How can a small helical protein cover exposed aromatic rings when charged and polar groups lie right beside them? That was the problem posed by this site on a response regulator from Vagococcus. The binder was a minibinder of 94 residues. All structures and binding effects described here were computed, and none was measured.

Target sequence: MNILLVDDEPLARNELSYLLSNIVSVDHITEADSIVEAMNVLKQSDFDVAFLDIQLTQESGLTLARQVKELADPPLIIFATAHDEYAVKAFELEAFDYILKPFEQSRVLEVMTRIERHFHDQRRNVVKNIEGREKPSAKLPIKVDESIYLLAKDDIIMITVVNGQTIITTAQKEYPVSKTLKGLMKKLETPPFLQVHRAFVINLEEVYEIQPWFNQTYQVTMSNGQKVPVSRSYLKTFREILGLDV

Starting binder: SRQRIPDFIEYVKRFGKEVKEIMNAFNSGELEMSAEDQKEMYDFMVDLADDIPDALQIIEEEGIEVSEANLQRFRNDRAFILEEIAKYRARQAQ

Structure prediction before any mutation:
């Protein structure tokens, strides 16, 4: 992978470059300290990934991100910044991910793993997308401790509450979040997200199997093999949406 | 399926515990719940109060080995839930 780093702070840029250089999938790292320099480099070379700071020499990296999106073959955009307040704007610009300063090795590795998976999956899906450009999935910005993730809604298998902790489950990871289940549902489309129990929301597109359970209820097996109860208070809506009338 | 019974017993055990923790926090004032949240919890407690005796019956009928302490936990959880249901109903009658 060819990577562009755009940050006007030399120490932050050097730190991120060091962390990335230890990753086998990284072939080349190009650095820029301004929007002008970044755009000049982008015109001369192709990049797979661009790490952008939002605070650039009294200009916004959000402006750079808009310009990058206009390229014929734009890189994936990762915001790498000290500011957590721009996560919603990063979502609006369809950024791939969002990393807070100071950079942690484990978080940089997570981001790079998600990028590697994205390019691997894109290669596997080329045939089914020949006639149409696949649109980016809508992203959900979440905060987990000191980390911000821009999670693809299509990757969400289910959302649960365990011991008062809301957990978003994907195939790769579980994300403990501070938002309530109710708060998250306000940001998710219904369908495909359906509440089936006070403590469980499922993605209907990730349902593998539905089986009868006790007291005329159901148990749902999700694509990751996890099982979800449907409680009696949610049965009517569940049956109607799934067409489970005999 | 064969996993159906263990899953149900574990469900009742888990949510019996969670309801007690939530309602203890609510009763002490550590947790605030809106009228809507209280109604939702009430509906869930009614459902769970029916599920617990079914789980105990299945344990007995299927010969599932469960310690007397855990059986007593199921009985205590049901008694707690029924008391909380009665408290909610009394508040609604005022």
């Amino acid at each position: 992978m060819n990577i562009l780093l755009v940050d006007d702070e030399p120490l932050a840029r050097n730190e991120l470059s060091y962390l990335l250089s230890n990753i086998v999938s990284v072939d080349h790292i190009t650095e820029a300290d301004s929007i002008v320099e970044a755009m000049n480099v982008l015109k001369q070379s192709d990049f797979d990934v661009a790490f952008l700071d939002i605070q650039l020499t009294q200009e916004s990296g959000l402006t750079l991100a808009r310009q990058v999106k206009e390229l014929a073959d734009p890189p994936l955009i990762i915001f790498a910044t000290a500011h957590d307040e721009y996560a919603v704007k990063a979502f609006e610009l369809e950024a791939f991910d969002y990393i807070l300063k100071p950079f942690e090795q484990s978080r940089v590795l997570e981001v790079m793993t998600r990028i590697e998976r994205h390019f691997h999956d894109q290669r596997r899906n080329v045939v089914k997308n020949i006639e149409g450009r696949e649109k980016p999935s809508a992203k959900l910005p979440i905060k987990v401790d000191e980390s911000i993730y821009l999670l693809a809604k299509d990757d969400i298998i289910m959302i649960t509450v365990v011991n008062g902790q809301t957990i978003i489950t994907t195939a790769q990871k579980e994300y403990p979040v501070s938002k309530t289940l109710k708060g998250l549902m306000k940001k998710l489309e219904t369908p495909p997200f359906l509440q089936v129990h006070r403590a469980f929301v499922i993605n209907l597109e990730e349902v593998y199997e539905i089986q009868p359970w006790f007291n005329q209820t159901y148990q749902v097996t999700m694509s990751n093999g996890q099982k979800v109860p449907v409680s009696r208070s949610y049965l009517k809506t569940f049956r109607e949406i799934l067409g489970l009338d005999v | 399926s064969r996993q159906r019974i263990p899953d149900f017993i574990e469900y009742v055990k888990r949510f019996g515990k969670e309801v007690k923790e939530i309602m203890n926090a609510f009763n002490s004032g550590e947790l605030e719940m809106s009228a809507e949240d209280q109604k939702e919890m009430y509906d869930f407690m009614v459902d769970l109060a029916d599920d617990i005796p079914d789980a105990l019956q299945i344990i007995e009928e299927e010969g599932i080995e469960v310690s007397e302490a855990n059986l007593q936990r199921f009985r205590n959880d049901r008694a707690f839930i029924l008391e909380e249901i009665a408290k909610y109903r009394a508040r609604q009658a005022q």

The binder's first two helices formed the interface. They met the target's strand residues His197, Phe200, Trp213 and Phe214, along with Arg198 and Asn215 in loops and Arg232 in a helix. Each round made one change to the running best.

## Round 1: Glu40→Met

As a result of Glu40→Met, predicted affinity decreased. Glu40, in the binder's second helix, had packed against the target's Arg198 and formed a salt bridge with it. Methionine kept the packing but had no charge to offer, which probably explains the loss. A new salt bridge between binder Asp50 and target Arg232 did not make up for it, and Glu40 stayed.

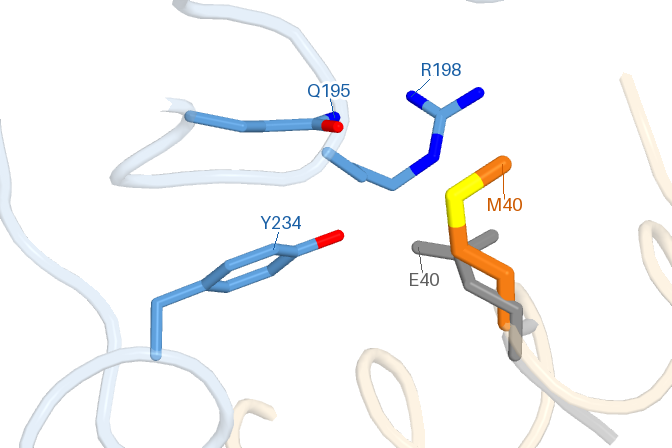
Glu40→Met near target Gln195, Arg198 and Tyr234, with the old side chain gray, the new one orange and target residues blue. The close-ups each come from a single predicted structure, whose polar contacts are dashed; some don't hold up in repeat predictions, and the text doesn't count them.

## Round 2: Tyr11→Arg

All told, the Tyr11→Arg variant was predicted to bind far more weakly. Tyr11, in the first helix, had hydrogen-bonded to the target's His197 and rested against His197, Trp213 and Pro229. With arginine, the binder could not be placed reliably. A flexible, charged chain was presumably a poor substitute for a flat ring among these cyclic side chains. Tyrosine was retained.

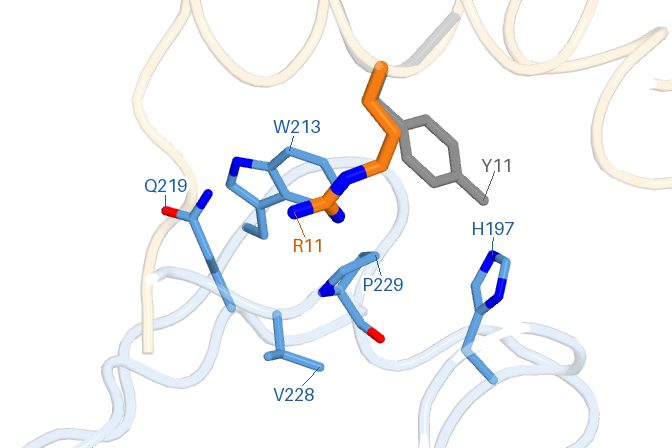
Tyr11→Arg laid onto the earlier pose, with target His197, Trp213, Gln219, Val228 and Pro229.

## Round 3: Gln57→Lys

With Gln57→Lys, the binder gripped the target better in the prediction. Neither residue at this second-helix position made a lasting contact with the target, so the contacts did not explain the gain. The variant became the running best.

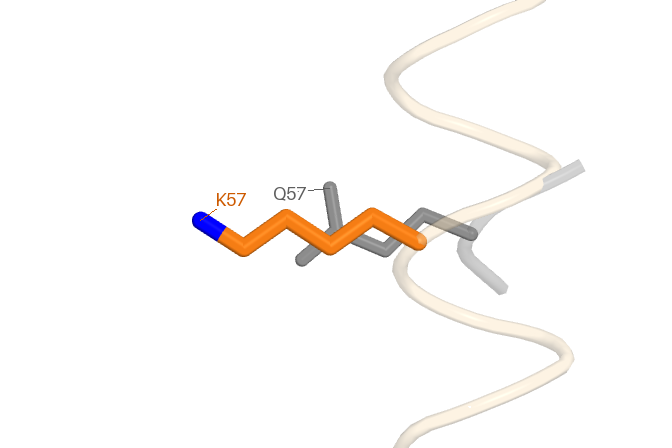
Gln57→Lys with the old binder laid onto the new pose and no target residue close enough to draw.

## Round 4: Ile22→Glu

The computed outcome for Ile22→Glu, against the running best, was a gain. Ile22, in the first helix, had only grazed the target's Arg198, whereas glutamate formed a salt bridge with it. Binder Glu18 lost its own bridge to that arginine in this model. A carboxylate at position 22 apparently suited the positive neighbor better than a hydrocarbon did. Glu22 was carried forward alongside Lys57.

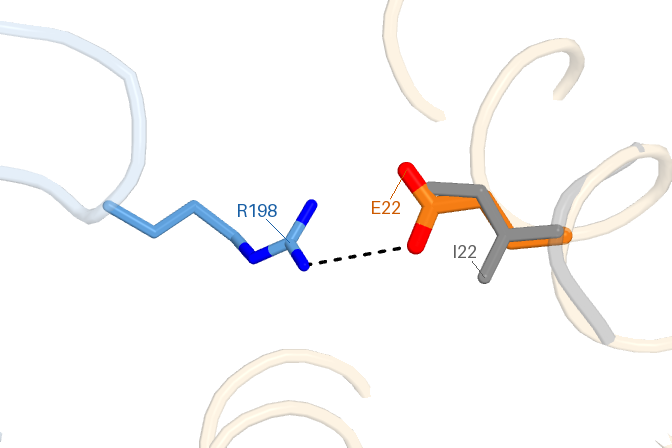
Ile22→Glu beside target Arg198.

## Round 5: Asp51→Lys

The thing to know about Asp51→Lys is that it greatly weakened the modelled interaction. In the second helix, Asp51 had packed against the target's Phe214, hydrogen-bonded to Asn215 and paired with Arg232. Lysine merely brushed Phe214, and the binder adopted a different pose. Repulsion from Arg232 and loss of the hydrogen bond were plausible causes. The change was dropped.

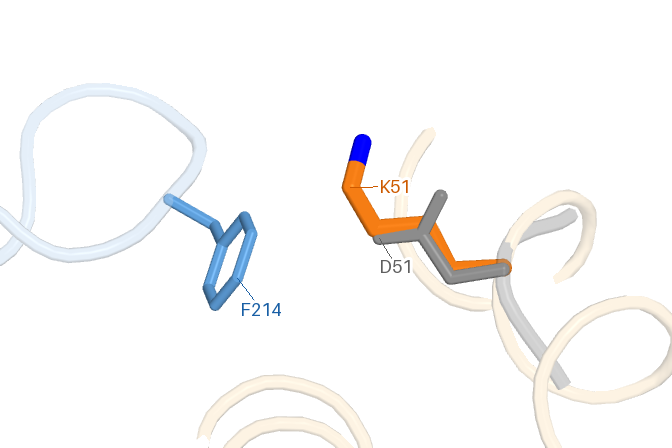
Asp51→Lys near target Phe214, with the old binder laid onto the new pose.

## Round 6: Asp54→Phe

After Asp54→Phe, predicted affinity held about steady. Asp54, one helical turn beyond position 51, had lain against the target's Phe214 and Asn215 and hydrogen-bonded to the Asn215 backbone. Phenylalanine kept the packing without the bond, while other contacts came and went. The ring's larger surface may have offset the missing bond. The running best stood.

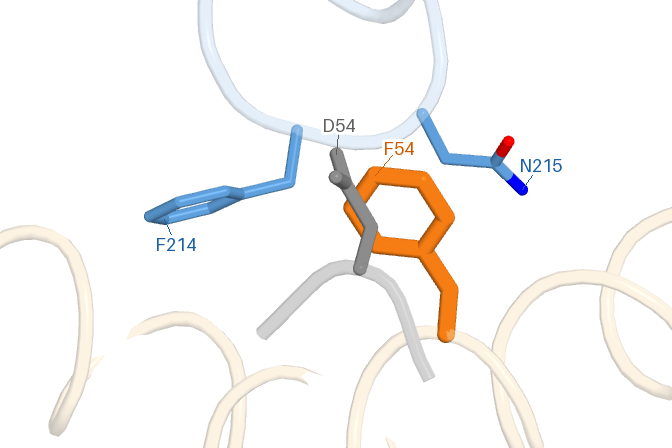
Asp54→Phe against target Phe214 and Asn215.

## Round 7: Asp54→Tyr

Overall, the Asp54→Tyr variant was expected to bind much like the running best. Tyrosine also packed against target Phe214 and Asn215, and its hydroxyl did not restore the backbone hydrogen bond. Binder Asp47 shifted its hydrogen bonding from target Arg232 to Ser233. Position 54 seemed to tolerate a ring without profiting from it, and aspartate remained.

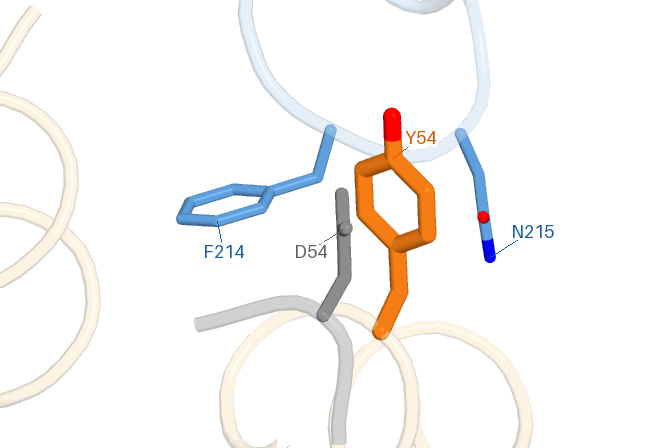
Asp54→Tyr against target Phe214 and Asn215.

## Round 8: Arg14→Glu

With Arg14→Glu, the binder's predicted grip was far worse. Arg14 had reached from the first helix to hydrogen-bond with the backbone of target Val161. Glutamate made no persistent contact, probably because it is shorter and cannot donate a hydrogen bond to a backbone carbonyl. Along the same helix, Arg4 lost its bond to target Trp213, and Asp7 lost contact with Trp213 and Gln219. Arginine stayed.

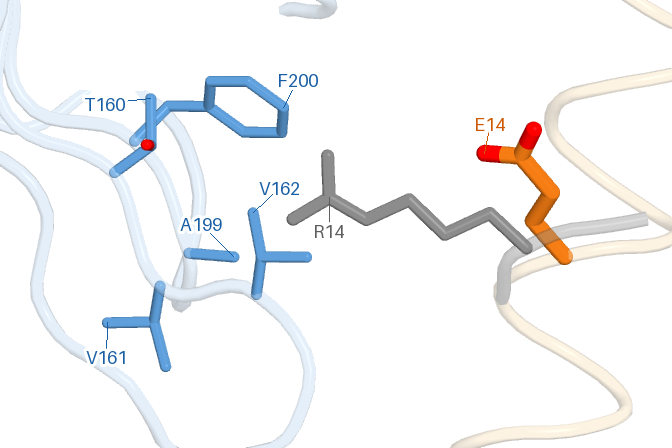
Arg14→Glu near target Thr160, Val161, Val162, Ala199 and Phe200.

## Round 9: Glu40→Phe

The modelled outcome for Glu40→Phe, relative to the running best, was a loss. The ring only skimmed the target's Arg198 and Tyr234, giving up glutamate's packing and salt bridge. Together with the methionine result, this suggested that Arg198 needed a charged partner here more than a nonpolar surface. Glu40 was kept.

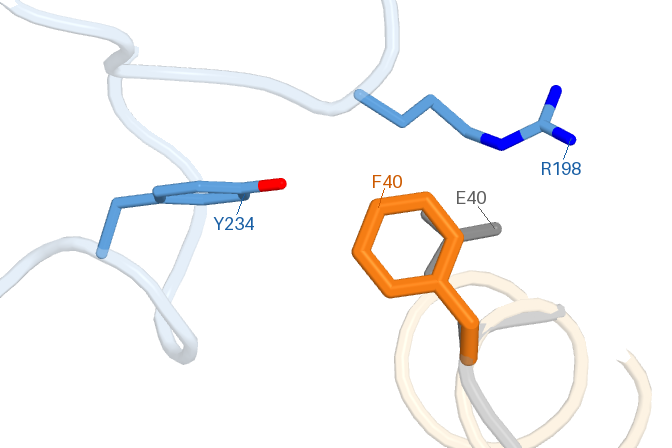
Glu40→Phe near target Arg198 and Tyr234.

## Round 10: Phe44→Gly

The main point about Phe44→Gly is that it sharply weakened the predicted interaction. Phe44 had extended from the second helix to cover the target's His197 and Arg198. Glycine, lacking a side chain, lost both contacts and may also have loosened the helix. Binder Asp37 and Glu40 gained salt bridges to target Lys182, but several first-helix contacts with Trp213 and Phe214 disappeared. The change was discarded.

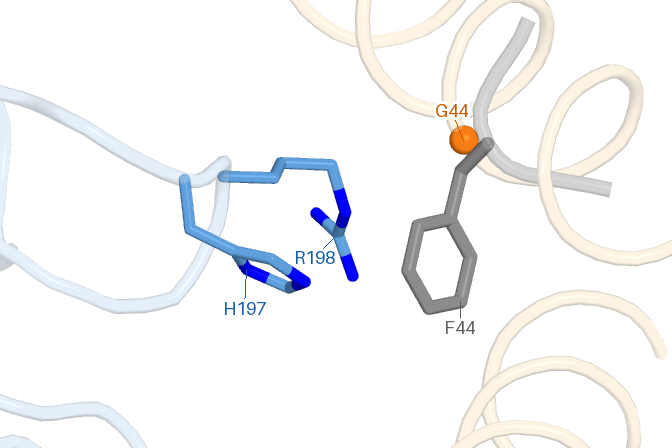
Phe44→Gly beside target His197 and Arg198.

## Round 11: Arg14→Asp

As a result of Arg14→Asp, computed affinity fell steeply. Like glutamate, aspartate lost the bond to the target's Val161 backbone, and the same contacts of binder Arg4 and Asp7 vanished. The repeated pattern suggested that Arg14 helped seat the whole first helix, although two acidic replacements could not separate the loss of arginine from the harm of a negative charge. Arg14 remained.

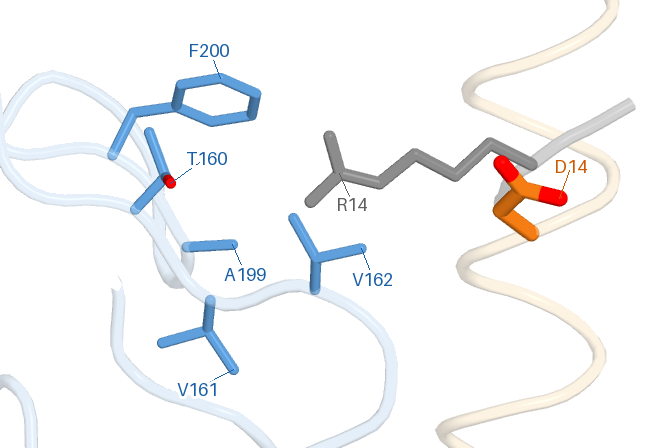
Arg14→Asp near target Thr160, Val161, Val162, Ala199 and Phe200.

## Round 12: Asp51→Asn

Taken as a whole, the Asp51→Asn variant was predicted to bind more strongly. Asparagine preserved the packing on target Phe214 and the hydrogen bond to Asn215 while giving up the salt bridge to Arg232. Binder Tyr11 also regained its packing on target Trp213. A neutral amide may be cheaper to strip of water beside an aromatic ring. In hindsight, the lost salt bridge alone was unlikely to explain lysine's poor showing. Asn51 joined the running best.

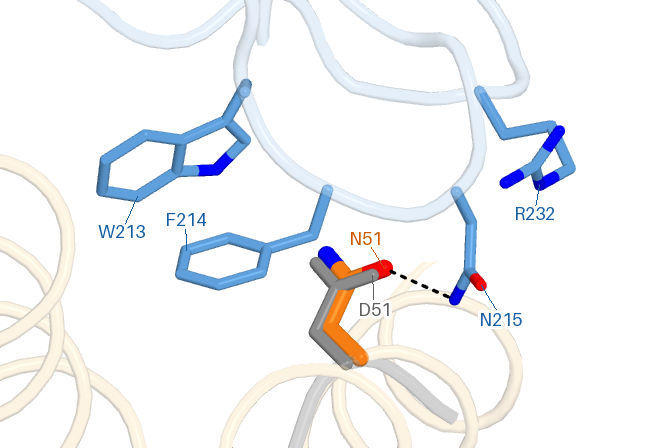
Asp51→Asn among target Trp213, Phe214, Asn215 and Arg232.

## Round 13: Asp7→Glu

With Asp7→Glu, the modelled binder held the target less well. Both acids, projecting from the first helix, hydrogen-bonded to target Gln219 and formed a salt bridge with Lys227. The longer glutamate, however, packed against Lys227 instead of Trp213, and binder Arg4 lost its Trp213 backbone bond and its contact with Phe214. The extra methylene probably disturbed a close fit, so Asp7 stayed.

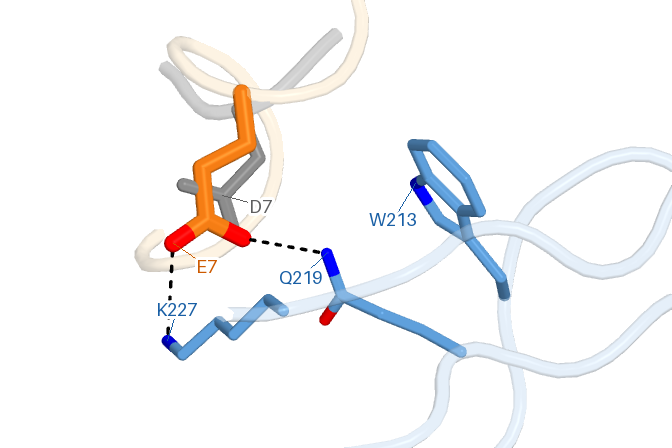
Asp7→Glu near target Trp213, Gln219 and Lys227.

## Round 14: Glu18→Ala

For Glu18→Ala, the predicted outcome was a wash. In the running best, this first-helix glutamate was again paired with target Arg198, and alanine removed that salt bridge. Binder Glu22 and Glu40 also served that arginine, which may have made Glu18 redundant. The change was not adopted.

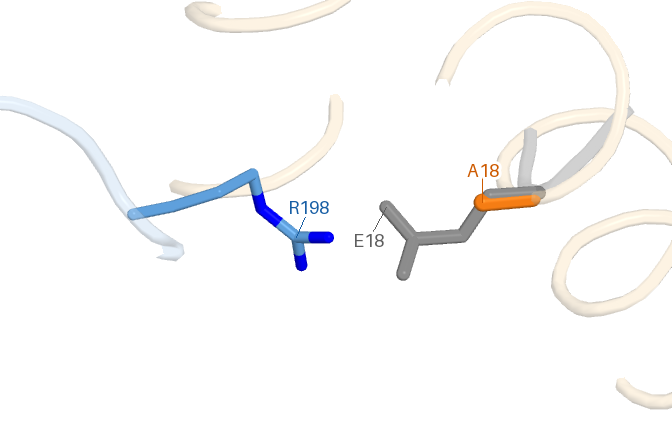
Glu18→Ala near target Arg198.

## Round 15: Glu10→Gln

The thing to note about Glu10→Gln is that it left the computed interaction essentially alone. Neither side chain at this first-helix position engaged the target consistently, so the charge appeared to matter little. The running best kept Glu10.

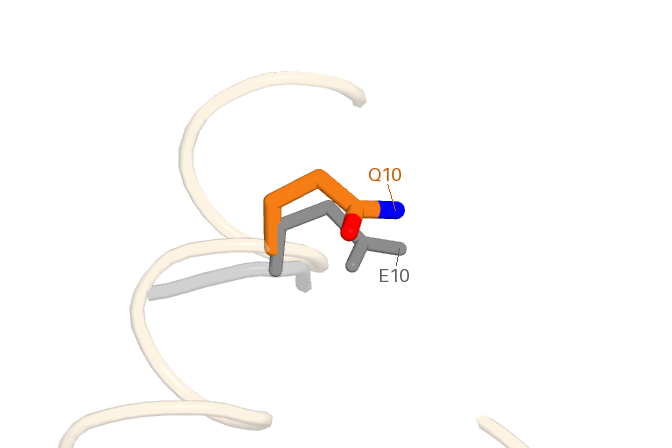
Glu10→Gln, with no target residue close enough to draw.

## Round 16: Tyr11→Val

As a result of Tyr11→Val, predicted affinity dropped sharply. As with arginine, no trustworthy pose emerged. Valine is nonpolar, but it was probably too short to span target His197, Trp213 and Pro229, and it has no hydroxyl for a hydrogen bond. Tyr11 stayed.

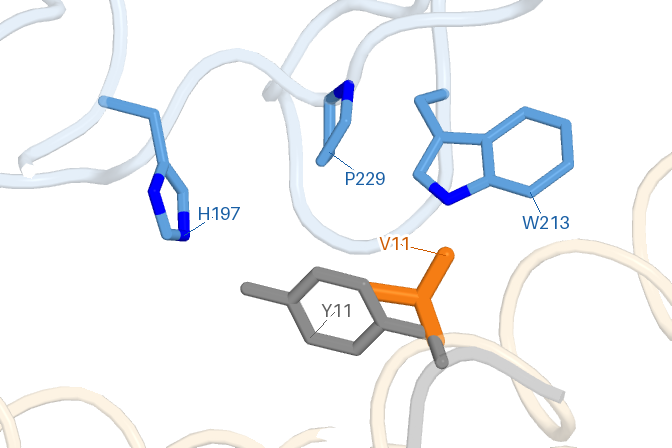
Tyr11→Val near target His197, Trp213 and Pro229.

## Round 17: Gln92→Ala

All told, the Gln92→Ala variant was expected to bind about as well as the running best. The position lay in the third helix, near the end of the chain, and neither residue kept contact with the target. The change was not carried forward.

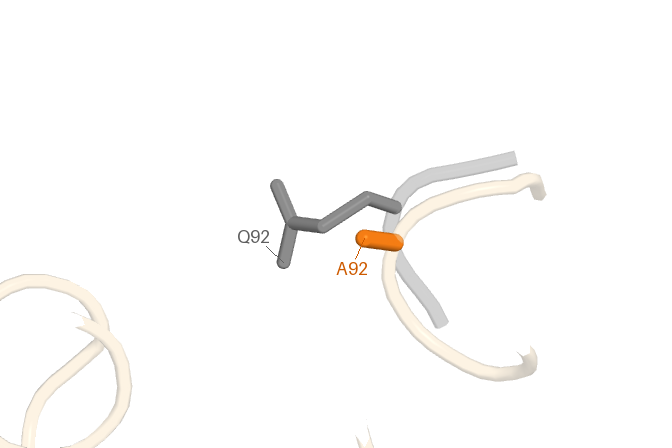
Gln92→Ala, with no target residue close enough to draw.

## The final design and what the site favored

The best design overall carried Ile22→Glu + Asp51→Asn + Gln57→Lys. It was predicted to bind far better than the starting binder, with a confidently modelled interface.

Final binder: SRQRIPDFIEYVKRFGKEVKEEMNAFNSGELEMSAEDQKEMYDFMVDLADNIPDALKIIEEEGIEVSEANLQRFRNDRAFILEEIAKYRARQAQ

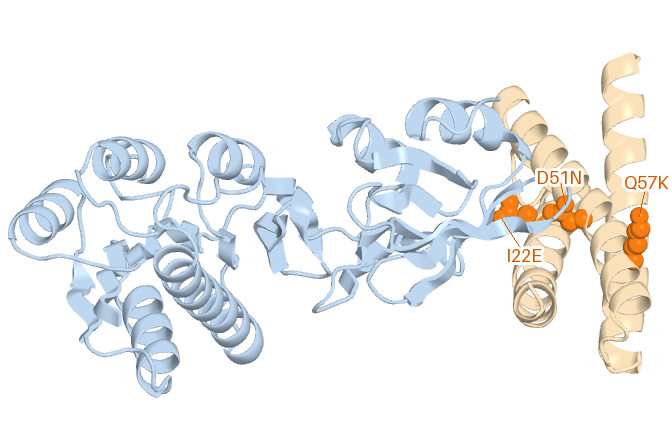
The final complex, with the target pale blue, the binder pale orange and the side chains that differ from the start as orange spheres.

The predictions favored aromatic rings at binder positions 11 and 44: tyrosine against target His197, Trp213 and Pro229, and phenylalanine over His197 and Arg198. They also favored arginine at 14 to reach the target's Val161 backbone. Binder Phe8, Phe15 and Ile58 added nonpolar packing, and Asp47 paired with target Arg232, but these were never varied.

Around target Arg198, the models preferred glutamates at binder positions 22 and 40, while the one at 18 was dispensable. They favored the short aspartate at 7 and neutral asparagine at 51. Position 54 accepted either an acid or a ring, and lysine at 57 helped for no visible reason.

The choices to avoid, by these predictions, were arginine or valine at 11, an acid at 14, glycine at 44, a nonpolar residue at 40, a longer acid at 7 and lysine at 51.